# Side-chain substitutions in a minibinder against a cyanobacterial Nudix protein

The starting design was a helical minibinder of 92 residues, modelled with its first and third helices lying against a Nudix hydrolase domain-containing protein from Cyanophyceae.

Target sequence: MKNNIMTGIFESDREIKDYIIQASLNPEHIKSNNRGERYLSYRKLTTIIGVTCYIIFNNKILILERVPSVNFGGGKWGTVSGYVDSLEIVHTSNQILRDHIIKEIQEEIGWDLDDRMTLSYCSNHSFIEPQVKIHLELFTLFISQTPPDIKLNTEHLSYKWIELAKIKSLKEITVAQFIEGLEKCNLLIPG

Starting design: GGRPLTFAEDRALIERVDVHLQRLWELEEEIDDVRDTNPAEARRLIAEARAEIRAQRAIVREAARSREYYWKSLARVLNRSEDRLDEIEREL

Predicted complex (target, then binder):
């Protein structure tokens, strides 16, 4: 059977886990952060796997201003997102994508999920950038009551809540694929 | 019309196109390596890269009924690659 790592399109959590485990067999792809936590480095891989979460409260979507130093999307507005790269989560979790996005929510905006918040899987979104294939797993977080204060980490300069009906008109200031992912999650208002 | 492609149909087409995409990326690196010192080799490699773009565009056309954004993003990458090859060739 051909190794489907090369396609950059994944049907299941199992296929994503298999990709990460197979890529991690090469010790060149394994890095450690300052706390000794091991992660998969996508630097030399031709497929990047990420998670993205669209956060909705009171018919508004949360957008986060990315710091300018990021090569792709620097200075643009996005949402909570990150690589699927934690080897601890990959090896210990039964829900690796969900646990990754929970981790990113805590790190980027300071929230621990509670009963005001419903985290749901939406869909995936695969696309190509120069020299790399990107596969995103898309989540929504619907918030039913006033959320906690947002505490941004160093990756973001600011945040705004934007009316969901208006977000499509802001495509030019949002990161690549932001609007396309919203469409796949059925969050764009037609017309 | 016609029905959208299934996931399995999309995956099969992506597997076919990936061979050409990987080759195109290799060619683009090789062109960058030789363009300043060996223009004749750069022209030869550009011709190969254009063939890889054509092969991929044919597969993009087979995927016309797909709902996957992958194909639209690939088409844009191929257009950018072709524009860049045109620019390099003009400067040789």
């Amino acid at each position: 059977m051909k190794n489907n790592i090369m396609t950059g399109i994944f049907e299941s959590d199992r296929e994503i886990k298999d990709y990460i485990i197979q890529a991690s067999l090469n010790p060149e792809h394994i890095k450690s952060n300052n706390r000794g936590e091991r992660y998969l480095s996508y630097r030399k891989l031709t497929t990047i796997i990420g998670v993205t979460c669209y956060i909705i409260f009171n018919n508004k979507i949360l957008i986060l201003e990315r710091v300018p130093s990021v090569n792709f999307g620097g200075g643009k507005w996005g949402t909570v997102s990150g690589y699927v790269d934690s080897l601890e989560i990959v090896h210990t979790s039964n829900q690796i994508l969900r646990d990754h996005i929970i981790k990113e929510i805590q790190e980027e905006i300071g929230w621990d999920l509670d009963d005001r918040m419903t985290l749901s899987y939406c869909s995936n979104h695969s696309f190509i950038e120069p020299q790399v294939k990107i596969h995103l797993e898309l989540f929504t977080l619907f918030i039913s009551q006033t959320p906690p204060d947002i505490k941004l980490n160093t990756e973001h300069l600011s945040y705004k809540w934007i009316e969901l009906a208006k977000i499509k008109s802001l495509k030019e200031i949002t990161v690549a694929q932001f609007i396309e992912g919203l469409e796949k999650c059925n969050l764009l208002i037609p017309g | 019309g016609g029905r959208p492609l299934t996931f399995a149909e999309d995956r099969a087409l992506i597997e076919r196109v990936d061979v050409h995409l990987q080759r195109l990326w290799e060619l683009e690196e090789e062109i960058d390596d030789v363009r300043d010192t060996n223009p004749a080799e750069a022209r030869r490699l550009i011709a190969e890269a254009r063939a890889e773009i054509r092969a991929q565009r044919a597969i993009v056309r087979e995927a016309a009924r797909s709902r996957e954004y992958y194909w639209k993003s690939l088409a844009r990458v191929l257009n950018r690659s072709e524009d860049r090859l045109d620019e390099i060739e003009r400067e040789l």

Helix 1 ran along the target's N-terminal loop, from M6 to E11, and also reached target E15 and the stretch from Q131 to K133. Helix 3 lay against the target strand from H125 to E129, with the backbone of binder Y70 hydrogen-bonded to that of target S126. All structures and effects described here come from a structure prediction model, and real binding may differ.

## D18R

Binder D18, in helix 1, rested on target M6 and formed a salt bridge with target K133. Changing it to arginine made the modelled interaction much weaker, and the mutant could not be placed reliably. The likely reason is that a positive charge now faced the lysine, turning attraction into repulsion.

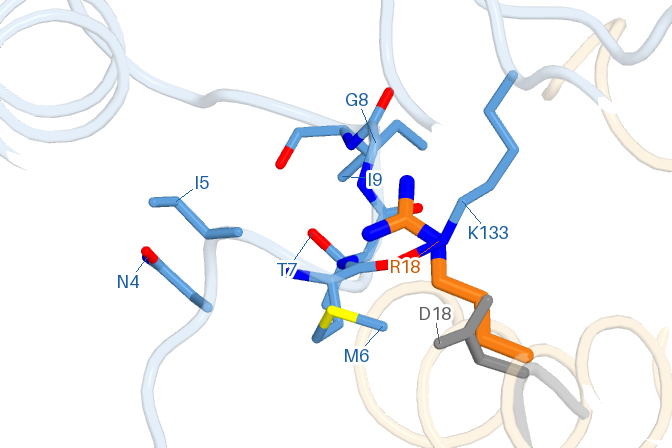
D18R laid onto the earlier pose, with the old side chain gray, the new one orange and target residues, including M6 and K133, blue. Only one of the repeated predictions is pictured each time, with dashes for its possible hydrogen bonds; the text goes by what most predictions agree on, which may be fewer bonds.

## E68Q and V77E

This mutant neutralized binder E68, a loop residue paired with target K184, and put a charge at V77, which touched target I128 and E129 from helix 3. Predicted affinity was far lower, with no dependable binding mode. Either the loss of the salt bridge or the arrival of an acid beside target E129 could have been responsible.

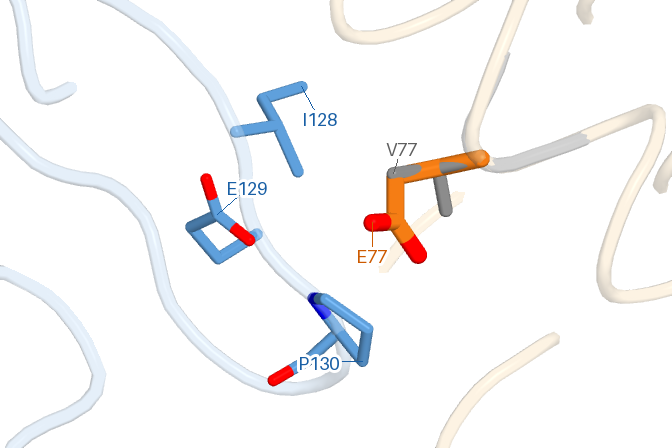
V77E overlaid on the earlier pose, beside target I128, E129 and P130.

## F7M

Binder F7, which lay across target I9, F10 and E11 from helix 1, became methionine. The modelled interface deteriorated. Of the three, M7 kept only E11; elsewhere, binder R11 gained packing against target E11 and binder Q22 lost target M6. A flexible chain probably covers this stretch of loop less well than a broad ring.

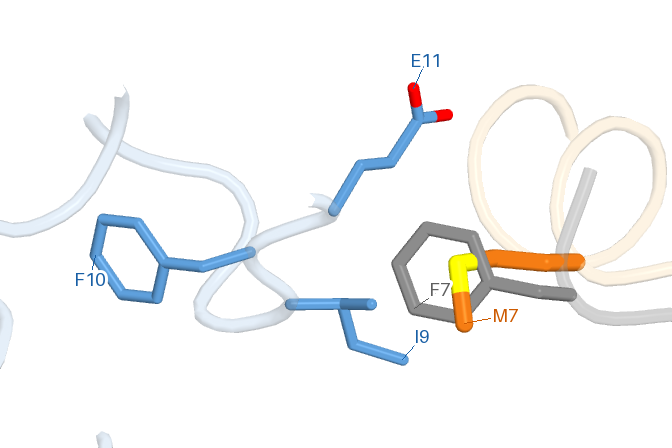
F7M against target I9, F10 and E11.

## S73I

In helix 3, binder S73 sat against target F127 and hydrogen-bonded to the backbone of target I128. Isoleucine here was expected to hurt badly, and no trustworthy pose emerged. It has no hydroxyl to offer the strand, and its branched side chain may be too bulky for so close an approach.

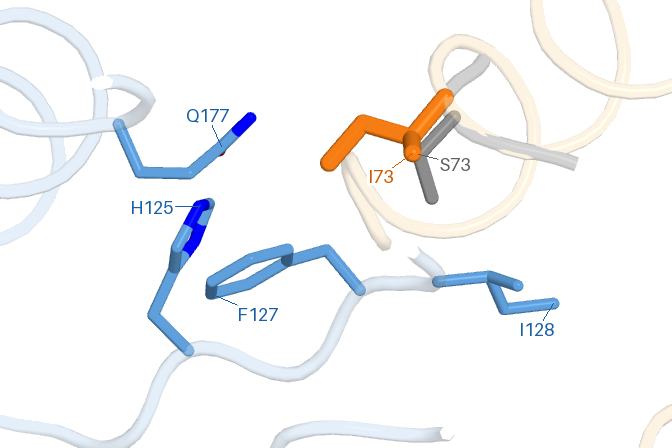
S73I on the earlier pose, with target H125, F127, I128 and Q177.

## S73M

The same serine, with its contacts to target F127 and I128, was changed to methionine. The modelled interaction again got much weaker, leaving the binder's placement uncertain. Since methionine is unbranched and flexible, added size or the missing hydrogen bond seems a better explanation than branching.

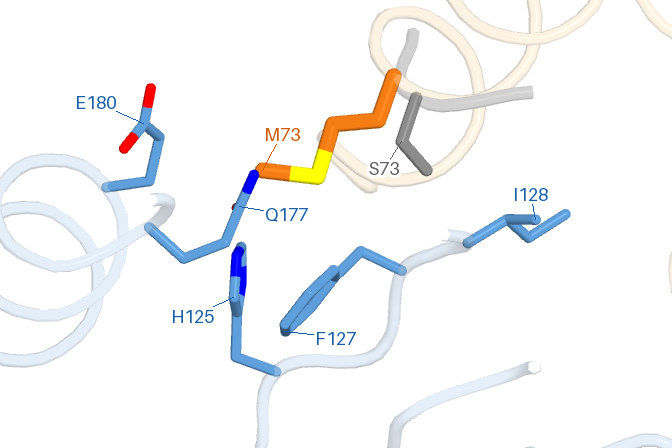
S73M superimposed on the earlier pose, near target F127, I128 and Q177.

## L21D

Aspartate replaced binder L21, a helix 1 residue that only grazed target I128 and K133. The mutant was expected to be a far weaker binder and had no well-defined pose. The nearby lysine might have offered a partner, but stripping water from a carboxylate next to target I128, and close to the binder's own D18, may have cost more than any pairing returned.

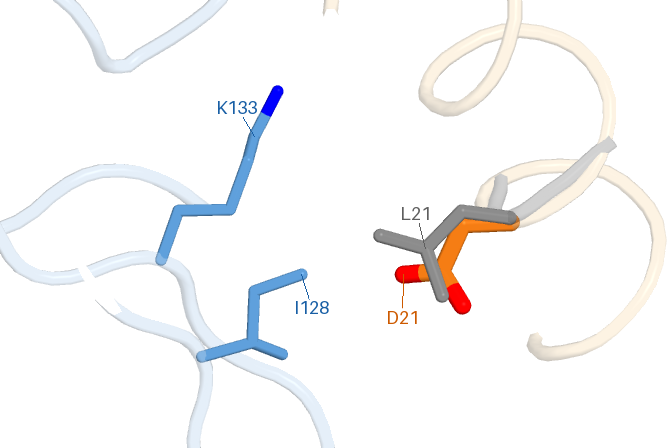
L21D laid onto the earlier pose, with target I128 and K133.

## Y69N and S73Y

Binder Y69, which contacted target H125, F127, Q177 and E180 from helix 3, became asparagine, while S73, bonded to the target strand, became tyrosine. The modelled interface deteriorated sharply, and no reliable complex was predicted. The pair plausibly removed a ring where there was room and added one where there was little, though the two effects cannot be separated.

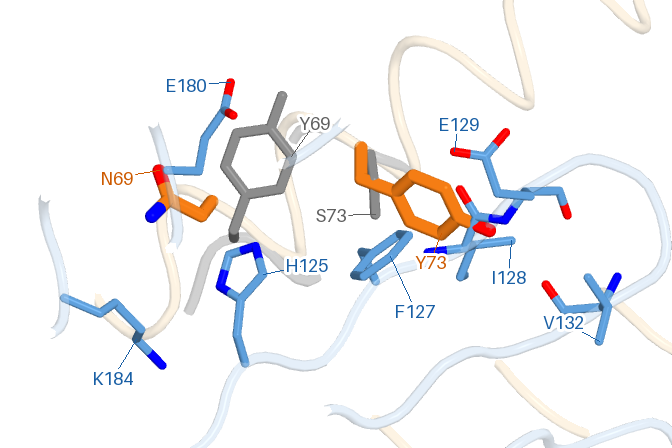
Y69N and S73Y on the earlier pose, among target H125, F127, I128 and E180.

## Q22I

Binder Q22, which leaned on target M6 from helix 1, was changed to isoleucine. Predicted affinity was higher, and this mutant became the best design so far. I22 made only glancing contact with M6, so the contacts do not explain the gain. A nonpolar side chain may simply suit the neighbourhood of target I5 and M6.

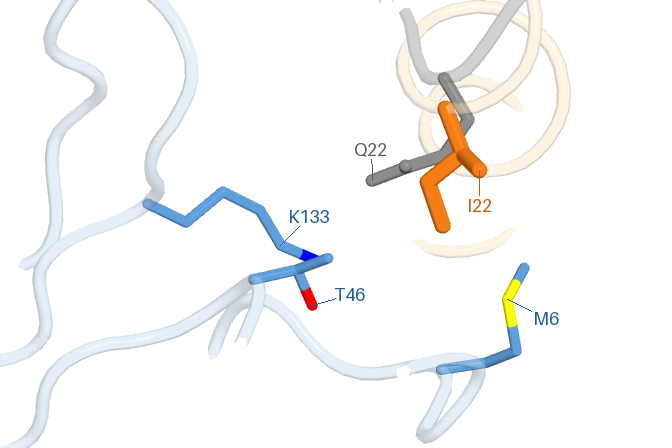
Q22I with target M6, T46 and K133.

## D18I

With Q22I carried forward, isoleucine replaced binder D18, which still touched target M6 and paired with target K133. The modelled interaction became far weaker, without a credible pose. Isoleucine cannot form the salt bridge, and any hydrophobic contact with the methionine apparently did not make up for it.

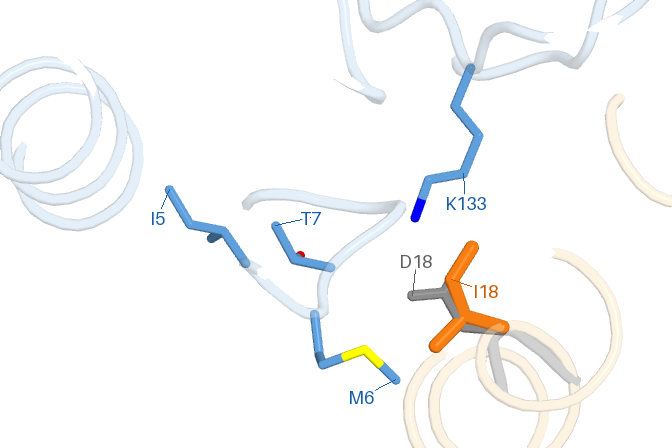
D18I overlaid on the earlier pose, near target I5, M6, T7 and K133.

## F7A and L21K

Binder F7, on target I9, F10 and E11, was cut back to alanine, and L21, now resting against target K133, became lysine. Together the substitutions were expected to hurt greatly, and the binder could not be positioned with confidence. The first removed an aromatic surface and the second probably brought two positive charges together; either could have dominated.

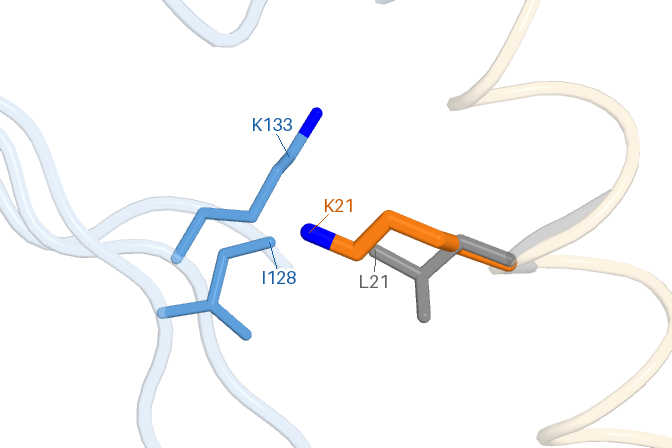
L21K on the earlier pose, beside target I128 and K133.

## D18V

Valine took the place of binder D18, the neighbour of target M6 and charge partner of target K133. Predicted affinity was much lower, and the pose was unresolved. Valine is close to aspartate in size, which suggests that a compact side chain is not enough without the carboxylate.

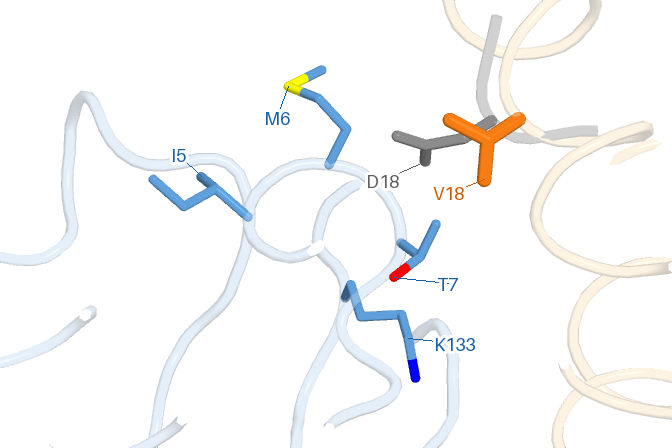
D18V with target I5, M6, T7 and K133.

## S73Q

In the best design so far, binder S73 touched target F127 and I128 and kept its hydrogen bond to the I128 backbone. With glutamine there, the modelled interface deteriorated severely and had no reliable geometry. Glutamine can form hydrogen bonds, so polarity alone seems insufficient; its amide probably lies too far out to stand in for the hydroxyl.

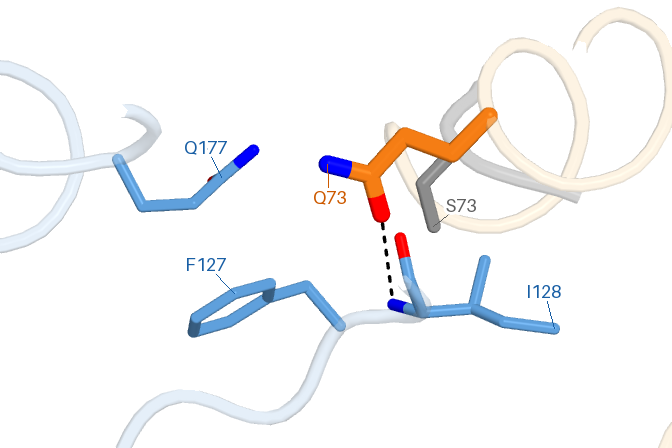
S73Q near target F127, I128 and Q177.

## D18E

This substitution lengthened binder D18 by one methylene, keeping the charge that faced target K133 beside M6. The mutant was expected to be a much weaker binder. E18 nevertheless retained the salt bridge and packed against both target residues, while binder L74 lost its contact with target I128. Accommodating the longer acid may have shifted the binder enough to disturb helix 3, in which case reach matters here as well as charge.

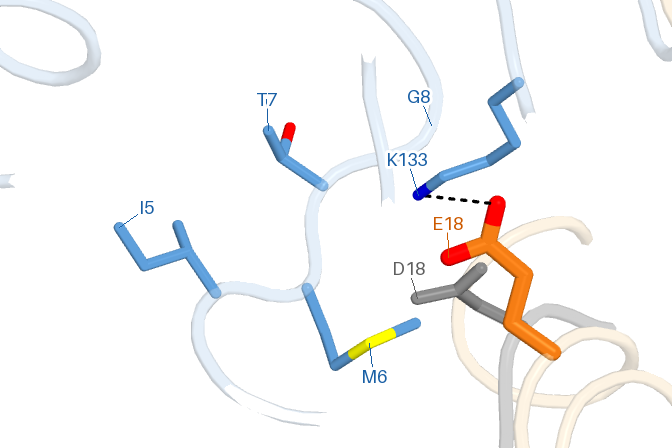
D18E among target I5, M6, T7 and K133.

## R11K

Binder R11, in helix 1, formed a salt bridge with target E15 and was exchanged for lysine. The modelled interaction got weaker. K11 kept the bridge and added packing against target E11, but binder V77 lost touch with target E129. Arginine's longer, broader side chain may support a better overall seating, although the local contacts give no clear cause.

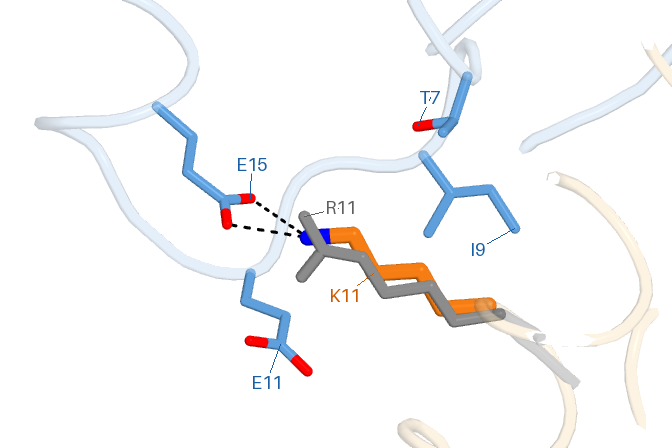
R11K with target T7, I9, E11 and E15.

## F7I and R80Q

Isoleucine replaced binder F7 over target I9, F10 and E11, and glutamine replaced R80, a helix 3 residue that just brushed target P130. The modelled interface improved, and both substitutions joined Q22I in the best design so far.

I7 held target I9 and E11 but not F10, and Q80 remained at the fringe of P130. Binder R11 gained packing against target E11, and binder Y70 gained a hydrogen bond to target K133. This mutant alone could not show which substitution was responsible.

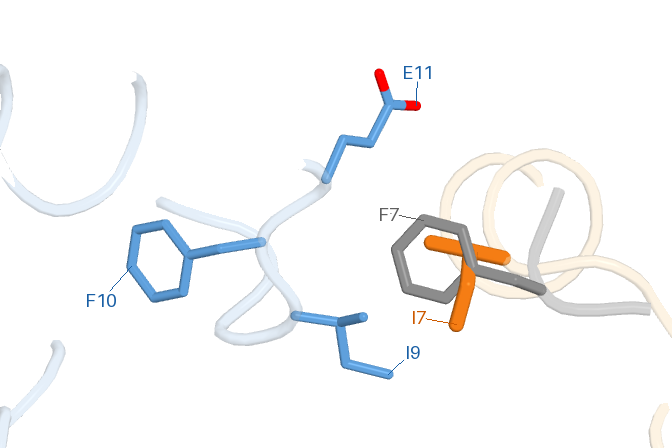
F7I against target I9, F10 and E11.

## W25S and S73F

Binder W25, which lay on target I5 and Q131 from helix 1, became serine, and S73, against target F127 and I128, became phenylalanine. Predicted affinity was far lower, and no convincing pose was found. Crowding at position 73 would fit the earlier mutants there, but losing the large tryptophan surface may also have contributed.

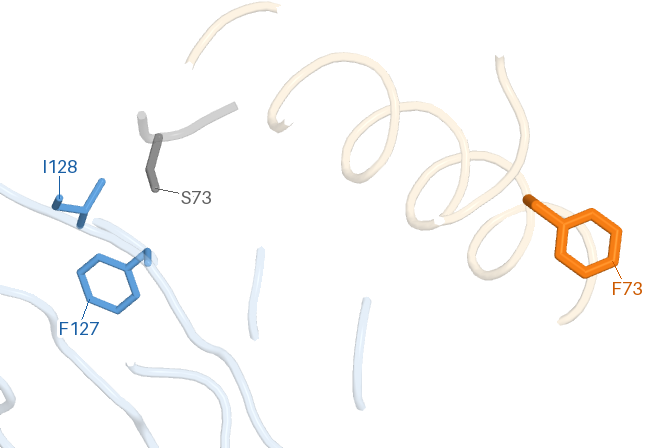
S73F laid onto the earlier pose, next to target F127 and I128.

## I7F

Binder I7, in contact with target I9 and E11, was returned to phenylalanine. The modelled interaction got stronger, making this the best design so far. The ring regained target F10, although binder R11 lost its packing and a salt bridge with target E11. As the comparison with methionine had suggested, the aromatic ring seems to span this loop best.

This mutant differed from the Q22I design only by R80Q, so the predicted gain over that design belongs to the glutamine. The earlier double mutant had evidently advanced in spite of F7I.

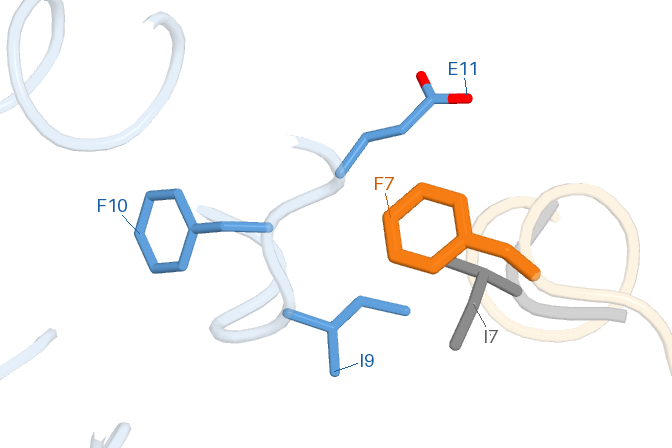
I7F with target I9, F10 and E11.

## Q80I

Binder Q80, in marginal contact with target P130, was changed to isoleucine. The substitution was expected to hurt a great deal and was not kept. I80 had equally little contact with the proline, but the interface rearranged elsewhere. Binder Y69 left target F127 and Q177, touching target K184 and hydrogen-bonding to target E183 instead. Binder Y70 gained packing against target S126, and binder L21 lost target I128. Helix 3 may have settled less favorably on the strand, though the contacts at position 80 do not show why.

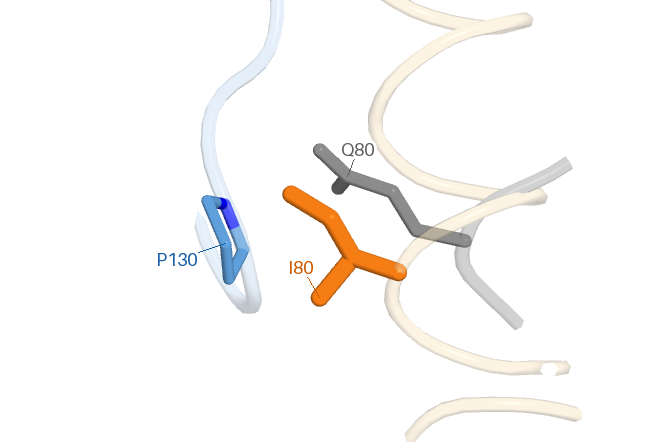
Q80I beside target P130.

## The resulting design: Q22I and R80Q

The best design overall came from the I7F reversion and differed from the start only by Q22I and R80Q. It was expected to be a far stronger binder than the starting design, and its interface was predicted with confidence.

Final design: GGRPLTFAEDRALIERVDVHLIRLWELEEEIDDVRDTNPAEARRLIAEARAEIRAQRAIVREAARSREYYWKSLARVLNQSEDRLDEIEREL

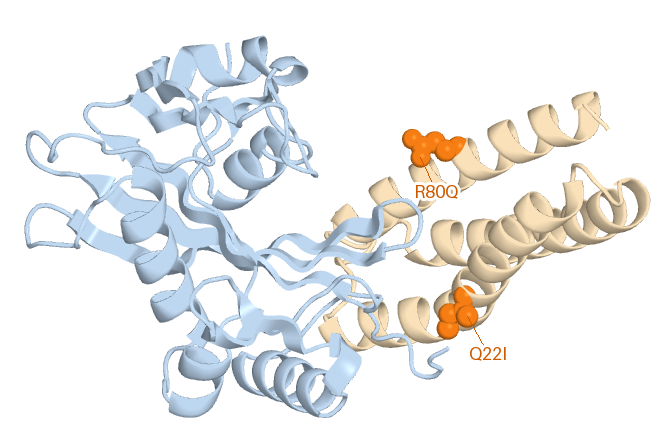
The whole final complex, with the target pale blue, the binder pale orange and the side chains changed by Q22I and R80Q as orange spheres.

## What this target wants from a binder

Along helix 1, the predictions favor phenylalanine at binder position 7, covering target I9, F10 and E11, and arginine over lysine at 11, facing target E15. They strongly favor aspartate at 18, paired with target K133. Leucine at 21 and isoleucine at 22 supplied nonpolar contacts with target I128 and I5, respectively, in the final model. Binder W25 spanned target I5, I128, Q131 and V132, but was never changed alone.

Along helix 3, the predictions favor a close approach to the target strand, with serine at binder position 73 hydrogen-bonding to the backbone of target I128. Around it, binder Y69 and Y70 lay against target F127, and binder L74 and V77 against target I128, although their individual contributions were not isolated. At binder position 80, on the rim, neutral polar glutamine was preferred to both arginine and isoleucine.

The modelled results argue against enlarging the side chain at binder position 73, altering the charge or length at 18, putting an acid at 21, or giving up the ring at 7. They also argue against treating lightly touching positions such as 21 and 80 as free to vary, since a single substitution at either was enough to lower predicted affinity sharply.